The starting design is a 116-residue nanobody that sits against a mostly helical surface of its target, a Tsi6 domain-containing protein from Bacteroidota.

Target sequence: MYTDLEDNLTKKYYHEIVGKALLQAKEEYERSPDTPMNISFYNQLLDIKKTVIDHNEVYTKDEAYKKYPMAVMITRNFVAEEANIDYANMLKDIVWGISLYPTMIEE

Starting nanobody: QLQLVESGGGLVQAGGSLRLSCTASGSAYFAGWFRQGPGKEREFVAVIIGDESITYYVDSVKGRFTISRDNAKNTLYLQMNSLKSEDTAVYYCAAAPTDRFRFGYWGKGTRVTVSS

Backbone model:
């Protein structure tokens, strides 16, 4: 069962869900490489890890949602969202957490 | 609790235009339109996000539909141009309770019928 980021708003947990989402996104890309959403999600997650976590780049809420549309993209595909609701909620939380990351406590 | 009321639906000929409105009882960081066509699941149409009014659309409506809002009036709009029979649906206004992208408030819907 996925624990929502708002219920554990820490850098440690944010790193954990980004890591889990990267593994899931990579597996889905490998399973269905012709699905454009799969490539897009994997690339967005890699870029979030690089920019937000590794380089500590700071984004406003608006900047995050503009740069990383994956929360909108998963909502646009209700079939994919319902097929893995925990993964879908994790992706939405990752984008929501971008602007909050600099202020999250470590643990 | 946010309340949402849609208006502006009706019968229109293919190639025509309609403007939908949604009046909200308060503001929301996310507001959007969904639709449900005959025998189909509800689908995303458009969303408007944040203070900079970032917009996203489903591919099938890009270039034809425009989402906008008037924050002073708590009113969301959907301008629908070049309507096609496949746009026939009940259109729902939606809003999220927080700045997380999870819609939780829904209107009762307004029907749009596009005839050929």
């Amino acid at each position: 069962m996925y624990t929502d980021l708002e219920d554990n708003l820490t850098k440690k947990y944010y790193h954990e869900i980004v890591g889990k989402a990267l593994l899931q996104a990579k597996e889905e890309y490998e399973r269905s490489p012709d699905t454009p959403m799969n490539i897009s999600f994997y690339n967005q997650l890699l870029d979030i890890k690089k920019t937000v976590i590794d380089h500590n780049e700071v984004y406003t809420k608006d900047e995050a949602y503009k740069k990383y549309p994956m929360a909108v993209m998963i909502t646009r595909n209700f079939v994919a969202e319902e097929a893995n609701i925990d993964y879908a909620n994790m992706l939405k939380d990752i984008v929501w957490g971008i602007s909050l990351y600099p202020t999250m406590i470590e643990e | 609790q946010l309340q949402l009321v849609e208006s502006g639906g009706g019968l229109v000929q293919a190639g025509g235009s309609l403007r939908l409105s949604c009046t909200a009882s308060g503001s929301a960081y996310f507001a959007g339109w969904f639709r449900q066509g005959p025998g189909k699941e509800r689908e995303f149409v458009a969303v408007i996000i944040g203070d900079e009014s970032i917009t996203y659309y489903v591919d099938s409506v890009k270039g034809r539909f425009t989402i906008s809002r008037d924050n002073a009036k708590n009113t969301l709009y959907l301008q629908m141009n070049s309507l096609k029979s496949e746009d026939t649906a009940v259109y729902y206004c939606a809003a999220a309770p927080t700045d997380r992208f999870r819609f939780g408030y829904w209107g009762k819907g307004t029907r749009v019928t596009v005839s050929s």

Every structure here is a prediction, and every outcome is inferred from those structures, with nothing measured. Residues are numbered sequentially along each chain, not by an antibody scheme.

The binder's Y29, F30 and I49 gather around target Y65, while its F44, V47, Y56 and F101 cover target V72. Binder D51 and E52 lie beside target D62, and binder R100 and R102 reach an acidic patch made of target D4, E6 and D93. Each variant is built on the best design so far and ranked against it, and all substitutions are in the binder.

The first variant is R100→M. The arginine forms salt bridges with target D4 and E6 and rests against E6 and W96. The substitution is predicted to be neutral, so the start stays in place. Methionine loses the salt bridges but still lies along E6 and W96, suggesting that a long side chain's packing matters more here than its charge.

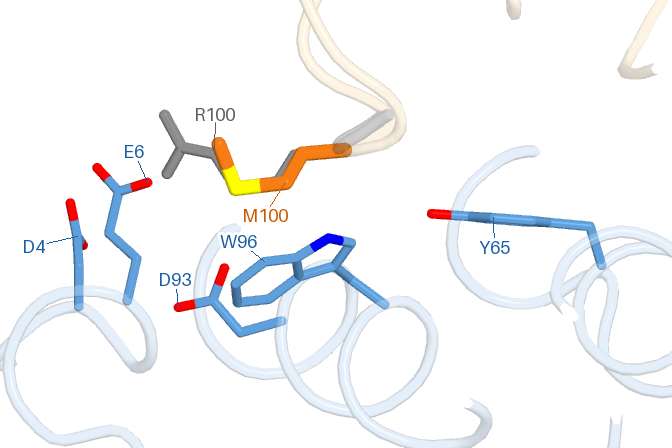
R100→M near target D4, E6 and W96, with the old side chain in gray, the new one in orange and target residues in blue. Dashes in these pictures mark polar contacts in a single prediction; the discussion ignores those that don't recur across predictions.

Y56→W replaces a tyrosine that hydrogen-bonds to the backbone of target Y65 and K66 and leans on P69 and V72. The modelled interaction gets much weaker. Tryptophan keeps the packing but neither hydrogen bond, so the tyrosine's hydroxyl probably supplies something a larger ring cannot.

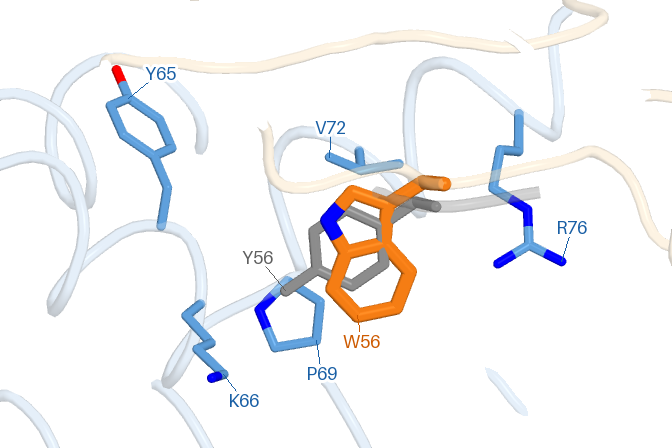
Y56→W beside target Y65, K66, P69 and V72.

Next come I49→L, G50→R and R100→Y together. I49 touches target Y65, G50 grazes D62, and R100 pairs with D4 and E6. This variant is expected to be a weaker binder. L49 and R50 make much the same contacts as before, while Y100 meets target K92 and W96 and hydrogen-bonds to D93. Binder Y29, F34 and F44 each lose some packing, which hints at a poorer overall fit.

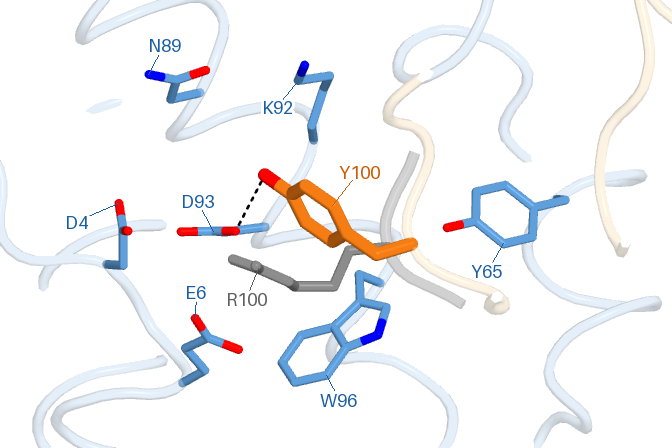
R100→Y among target D4, E6, K92, D93 and W96.

F30→Y with R100→H changes a ring that rests on target Y65 and the arginine that spans D4, E6 and W96. The pair is predicted to be strongly deleterious. The nanobody has no reliable placement on the target, so there are no contacts to show which substitution is responsible.

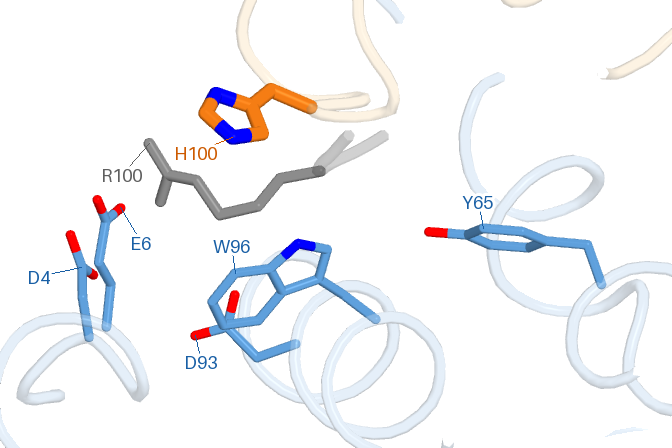
R100→H near target D4, E6 and W96.

F101→D puts an acid in place of a ring that covers target A71, V72 and T75. The result is expected to be a much weaker binder. The aspartate only brushes target K92, the nanobody shifts, and binder F44 leaves target V72 and R76. A short, charged side chain is probably a poor match for this largely nonpolar patch.

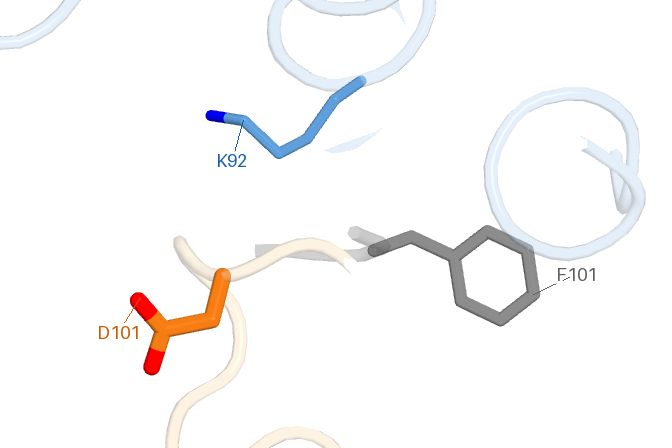
F101→D near target K92, with the old binder laid onto the new pose.

Another variant combines E52→N, R100→Y and F101→Y. E52 makes a backbone hydrogen bond to target D62 despite their like charges, R100 pairs with D4 and E6, and F101 covers the V72 patch. The modelled interaction gets weaker. N52 removes the repulsion, Y100 hydrogen-bonds to target D93, and Y101 stays on the patch. The cost may lie in what disappears: the salt bridges at position 100, binder R102's bridge to target D93, and binder Y57's hydrogen bond to target R76.

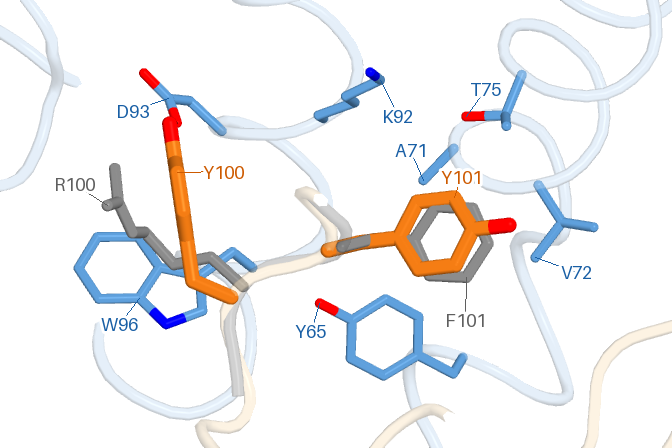
F101→Y and R100→Y beside target A71, V72, T75, D93 and W96.

F30→D, E52→A and R102→K alter the residues touching target Y65, D62 and the D4 and D93 pair, respectively. Together they are predicted to be highly deleterious, and no dependable bound arrangement emerges. Placing a charge against the Y65 ring is a plausible cause, though it is not tested alone.

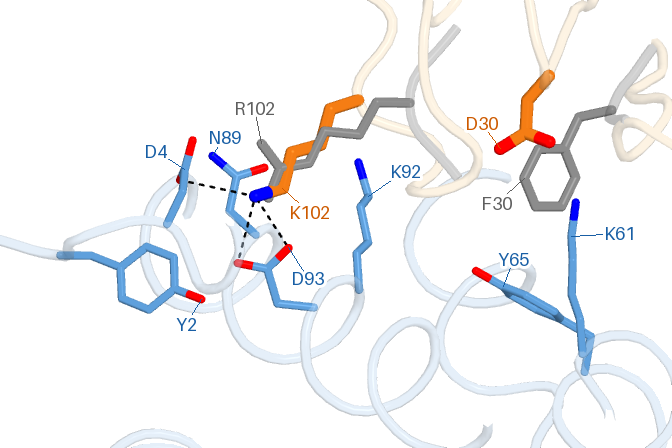
R102→K and F30→D with target D4, Y65, N89 and D93.

R100→S shortens the side chain that reaches target D4, E6 and W96. The modelled interaction becomes far weaker, with the nanobody's position left uncertain. Methionine also lacks the charge yet is tolerated, so serine's likely problem is that it is too small to pack against E6 and W96.

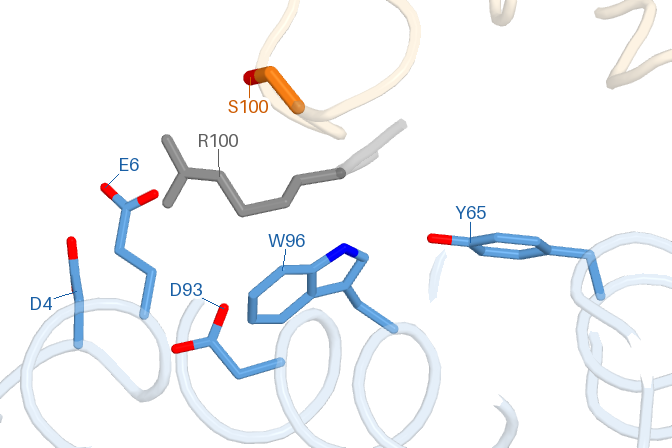
R100→S laid onto the earlier design's pose, near target D4, E6 and W96.

R102→K now appears alone, replacing an arginine that forms salt bridges with target D4 and D93 and touches N89. It is predicted to be neutral and is not carried forward. Lysine only skims D4, N89 and K92, so those salt bridges appear to contribute little.

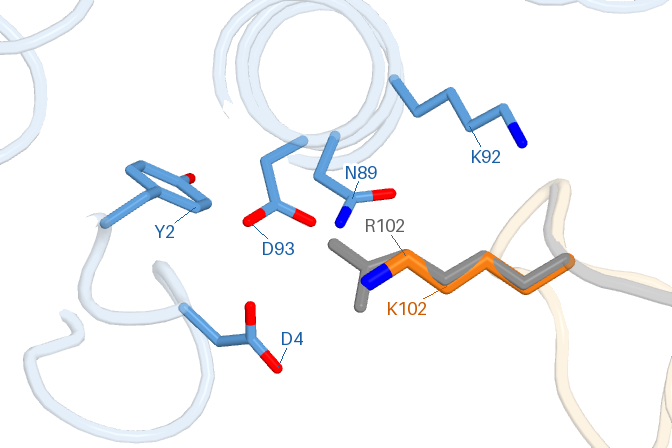
R102→K beside target D4, N89, K92 and D93.

Y29→R, R100→I and R102→F replace both arginines at the acidic patch, along with a tyrosine that lies against target K61 and Y65 and hydrogen-bonds to D62. This is expected to be a far weaker binder, and it finds no convincing position. An arginine beside target K61 could be repelled, but the individual effects cannot be separated.

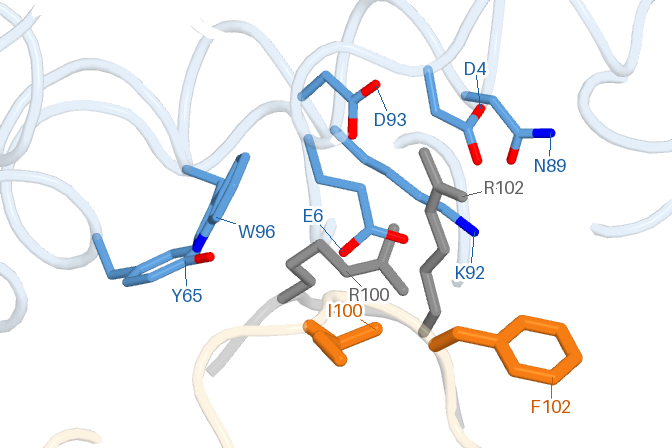
R102→F and R100→I laid onto the earlier design's pose, near target D4, E6, D93 and W96.

A28→S adds a hydroxyl to a residue with no consistent target contact. The substitution is predicted to be beneficial, and this variant becomes the best design so far. Serine makes no lasting contact either, so the contacts do not explain the gain. It might influence the loop that carries binder Y29.

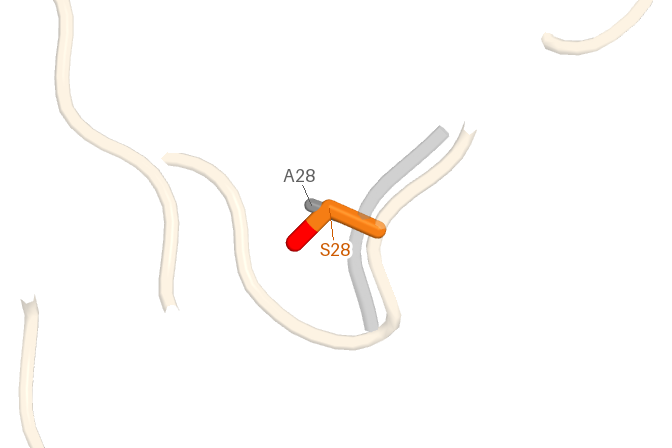
A28→S, with no target residue close enough to be drawn.

On that background, F30→P, D51→N and R100→Y change a ring on target Y65, an acid whose backbone hydrogen-bonds to D62, and the arginine over E6 and W96. The modelled interaction gets much weaker, and the complex has no well-defined arrangement. Proline may distort its loop, although either accompanying substitution could contribute.

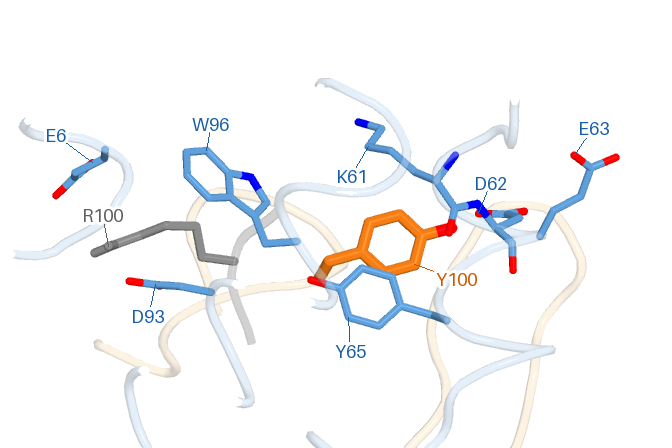
R100→Y laid onto the earlier design's pose, with target E6, D93 and W96.

R100→P by itself replaces the arginine that pairs with target D4 and E6 and lies on W96. It is predicted to be strongly deleterious. Proline retains only the W96 contact, binder D99 ends up near the like-charged target E6, and binder Y57 loses its hydrogen bond to target R76. As with serine, short reach is a likely cause, perhaps compounded by a stiffer backbone.

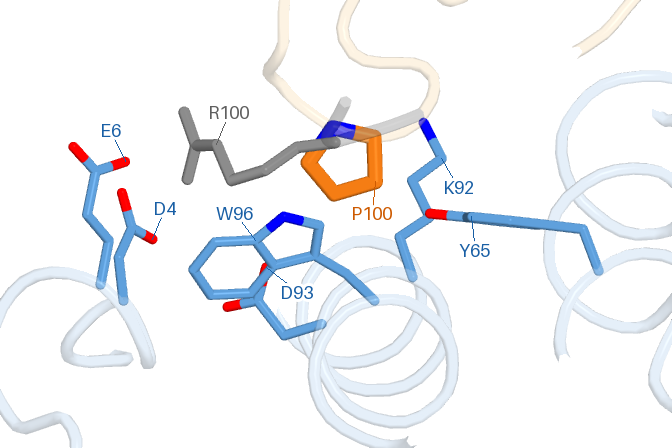
R100→P near target D4, E6 and W96.

D51→L, Y56→R and D99→N come as a set. D51 hydrogen-bonds through its backbone to target D62, and Y56 holds the backbone of Y65 and K66. Binder D99 forms a salt bridge with target K61 and hydrogen bonds with Y65 and W96. The variant is expected to bind much more weakly and cannot be placed reliably. Losing the tyrosine and the salt bridge together may remove too much support.

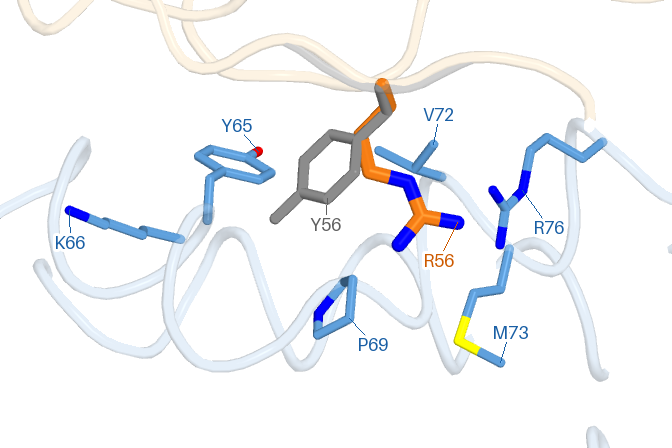
Y56→R laid onto the earlier design's pose, beside target Y65, K66, P69 and V72.

F30→I, E52→D and R102→K revisit the residues that touch target Y65, D62 and the acidic patch. The modelled interaction gets stronger, and all three are carried forward. I30 only grazes Y65, D52 keeps the contacts with D62, and K102 has no stable partner, while binder F101 gains a backbone hydrogen bond to target Y65. A smaller residue at position 30 may let the binder settle differently around that ring, but the gain belongs to the combination.

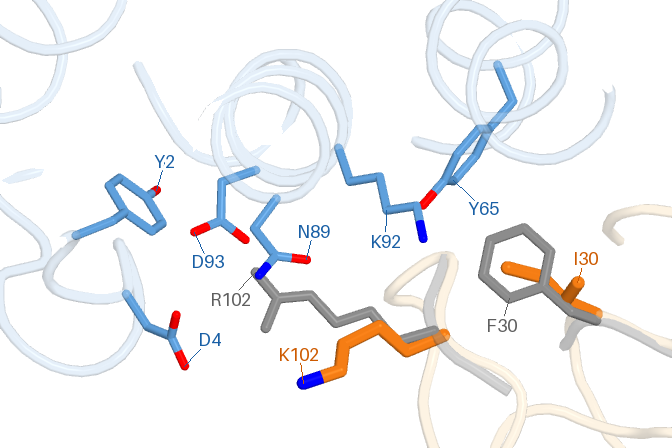
R102→K and F30→I with target D4, Y65, N89 and D93.

I30→F, Y56→M and D99→V all change neighbors of target Y65. I30 touches it lightly, Y56 hydrogen-bonds to its backbone, and D99 also engages target K61 and W96. The set is predicted to be highly deleterious, with no trustworthy placement. Since phenylalanine works at position 30 in earlier designs, the missing polar groups at 56 and 99 are the likelier cause.

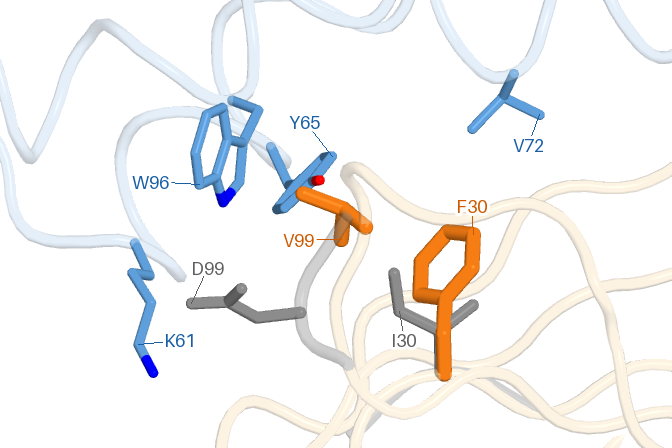
D99→V and I30→F laid onto the earlier design's pose, near target K61, Y65 and W96.

T98→E with R100→P changes a threonine with no regular target contact and an arginine that now pairs with target E6 and rests on W96. The modelled interaction becomes far weaker, and the bound position is unclear. Proline alone is already costly here, so this says little about the glutamate.

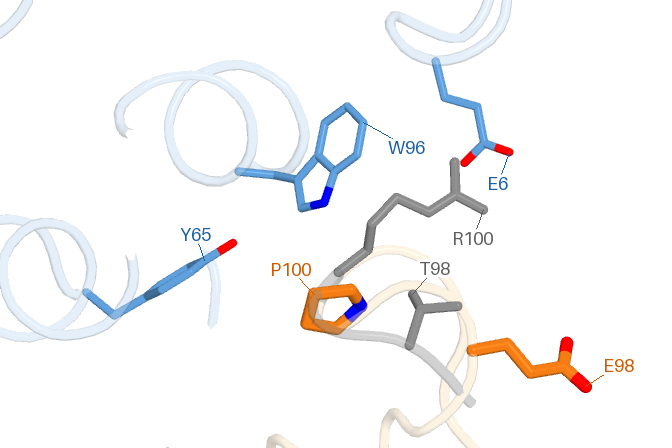
R100→P and T98→E near target E6, Y65 and W96.

A31→M and D52→E enlarge an alanine with no persistent target contact and restore glutamate at the position touching target D62. This variant is expected to be a stronger binder and becomes the best design so far. M31 also lacks a consistent contact, E52 meets D62 as the aspartate does, and binder E41 picks up packing against target F78. The local contacts offer no explanation, so the effect may be indirect.

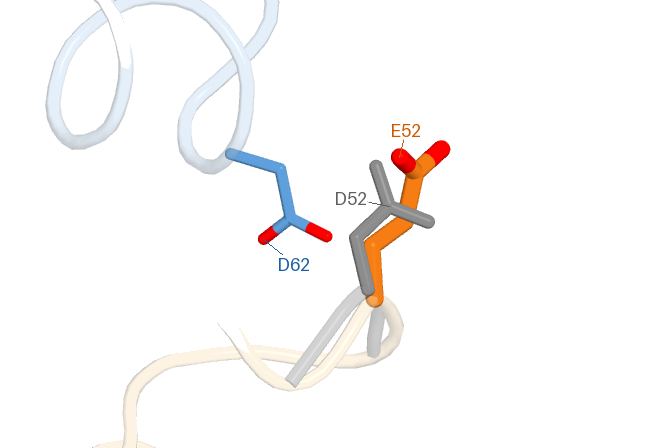
D52→E beside target D62.

Y29→D and Y56→F replace the tyrosine on target K61, D62 and Y65 and the one that holds the backbone of Y65 and K66. The pair is predicted to be strongly deleterious. D29 gains a salt bridge with K61 but gives up the ring's packing and hydrogen bonds, and F56 keeps only its contact with target V72. A new charge pair apparently cannot make up for those losses.

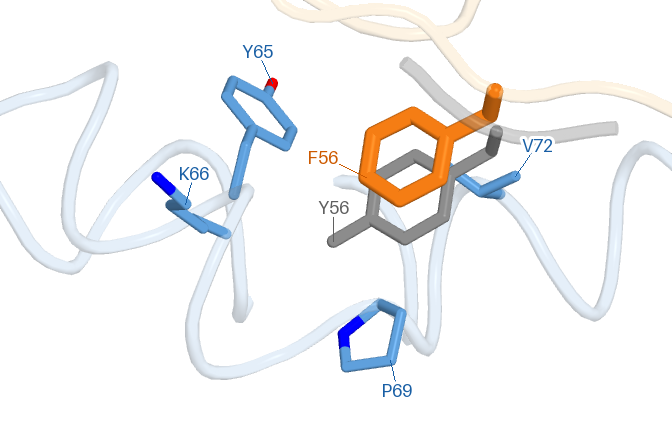
Y56→F beside target Y65, K66, P69 and V72.

The best design overall carries A28→S, F30→I, A31→M and R102→K, with position 52 back at its original glutamate. Its interface is modelled with confidence, and it is expected to be a much stronger binder than the start.

Final nanobody: QLQLVESGGGLVQAGGSLRLSCTASGSSYIMGWFRQGPGKEREFVAVIIGDESITYYVDSVKGRFTISRDNAKNTLYLQMNSLKSEDTAVYYCAAAPTDRFKFGYWGKGTRVTVSS

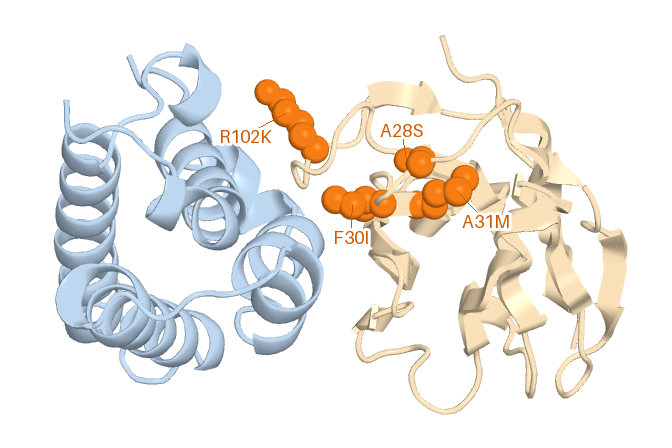
The final complex, with the target in pale blue, the binder in pale orange and the side chains that differ from the start as orange spheres.

For this target, the predictions favor a binder that covers the helical surface around Y65 and V72 with aromatic packing and well-placed hydrogen bonds. Single substitutions give the clearest evidence at three binder positions. Position 56 favors tyrosine, which can both pack and hydrogen-bond to the target backbone. Position 101 favors a nonpolar ring over target A71, V72 and T75. Position 100 favors a long, flexible side chain against target W96, with arginine and methionine faring about equally.

Binder Y29 and D99, both beside target K61 and Y65, also look worth keeping, though they change only in combinations. There is more freedom at position 102, where the salt bridges seem dispensable. Serine is favored at 28, and isoleucine at 30 and methionine at 31 belong to favored combinations. The predictions argue against tryptophan at 56, aspartate at 101, and serine or proline at 100, and they suggest caution about trading a well-packed side chain for a new charge.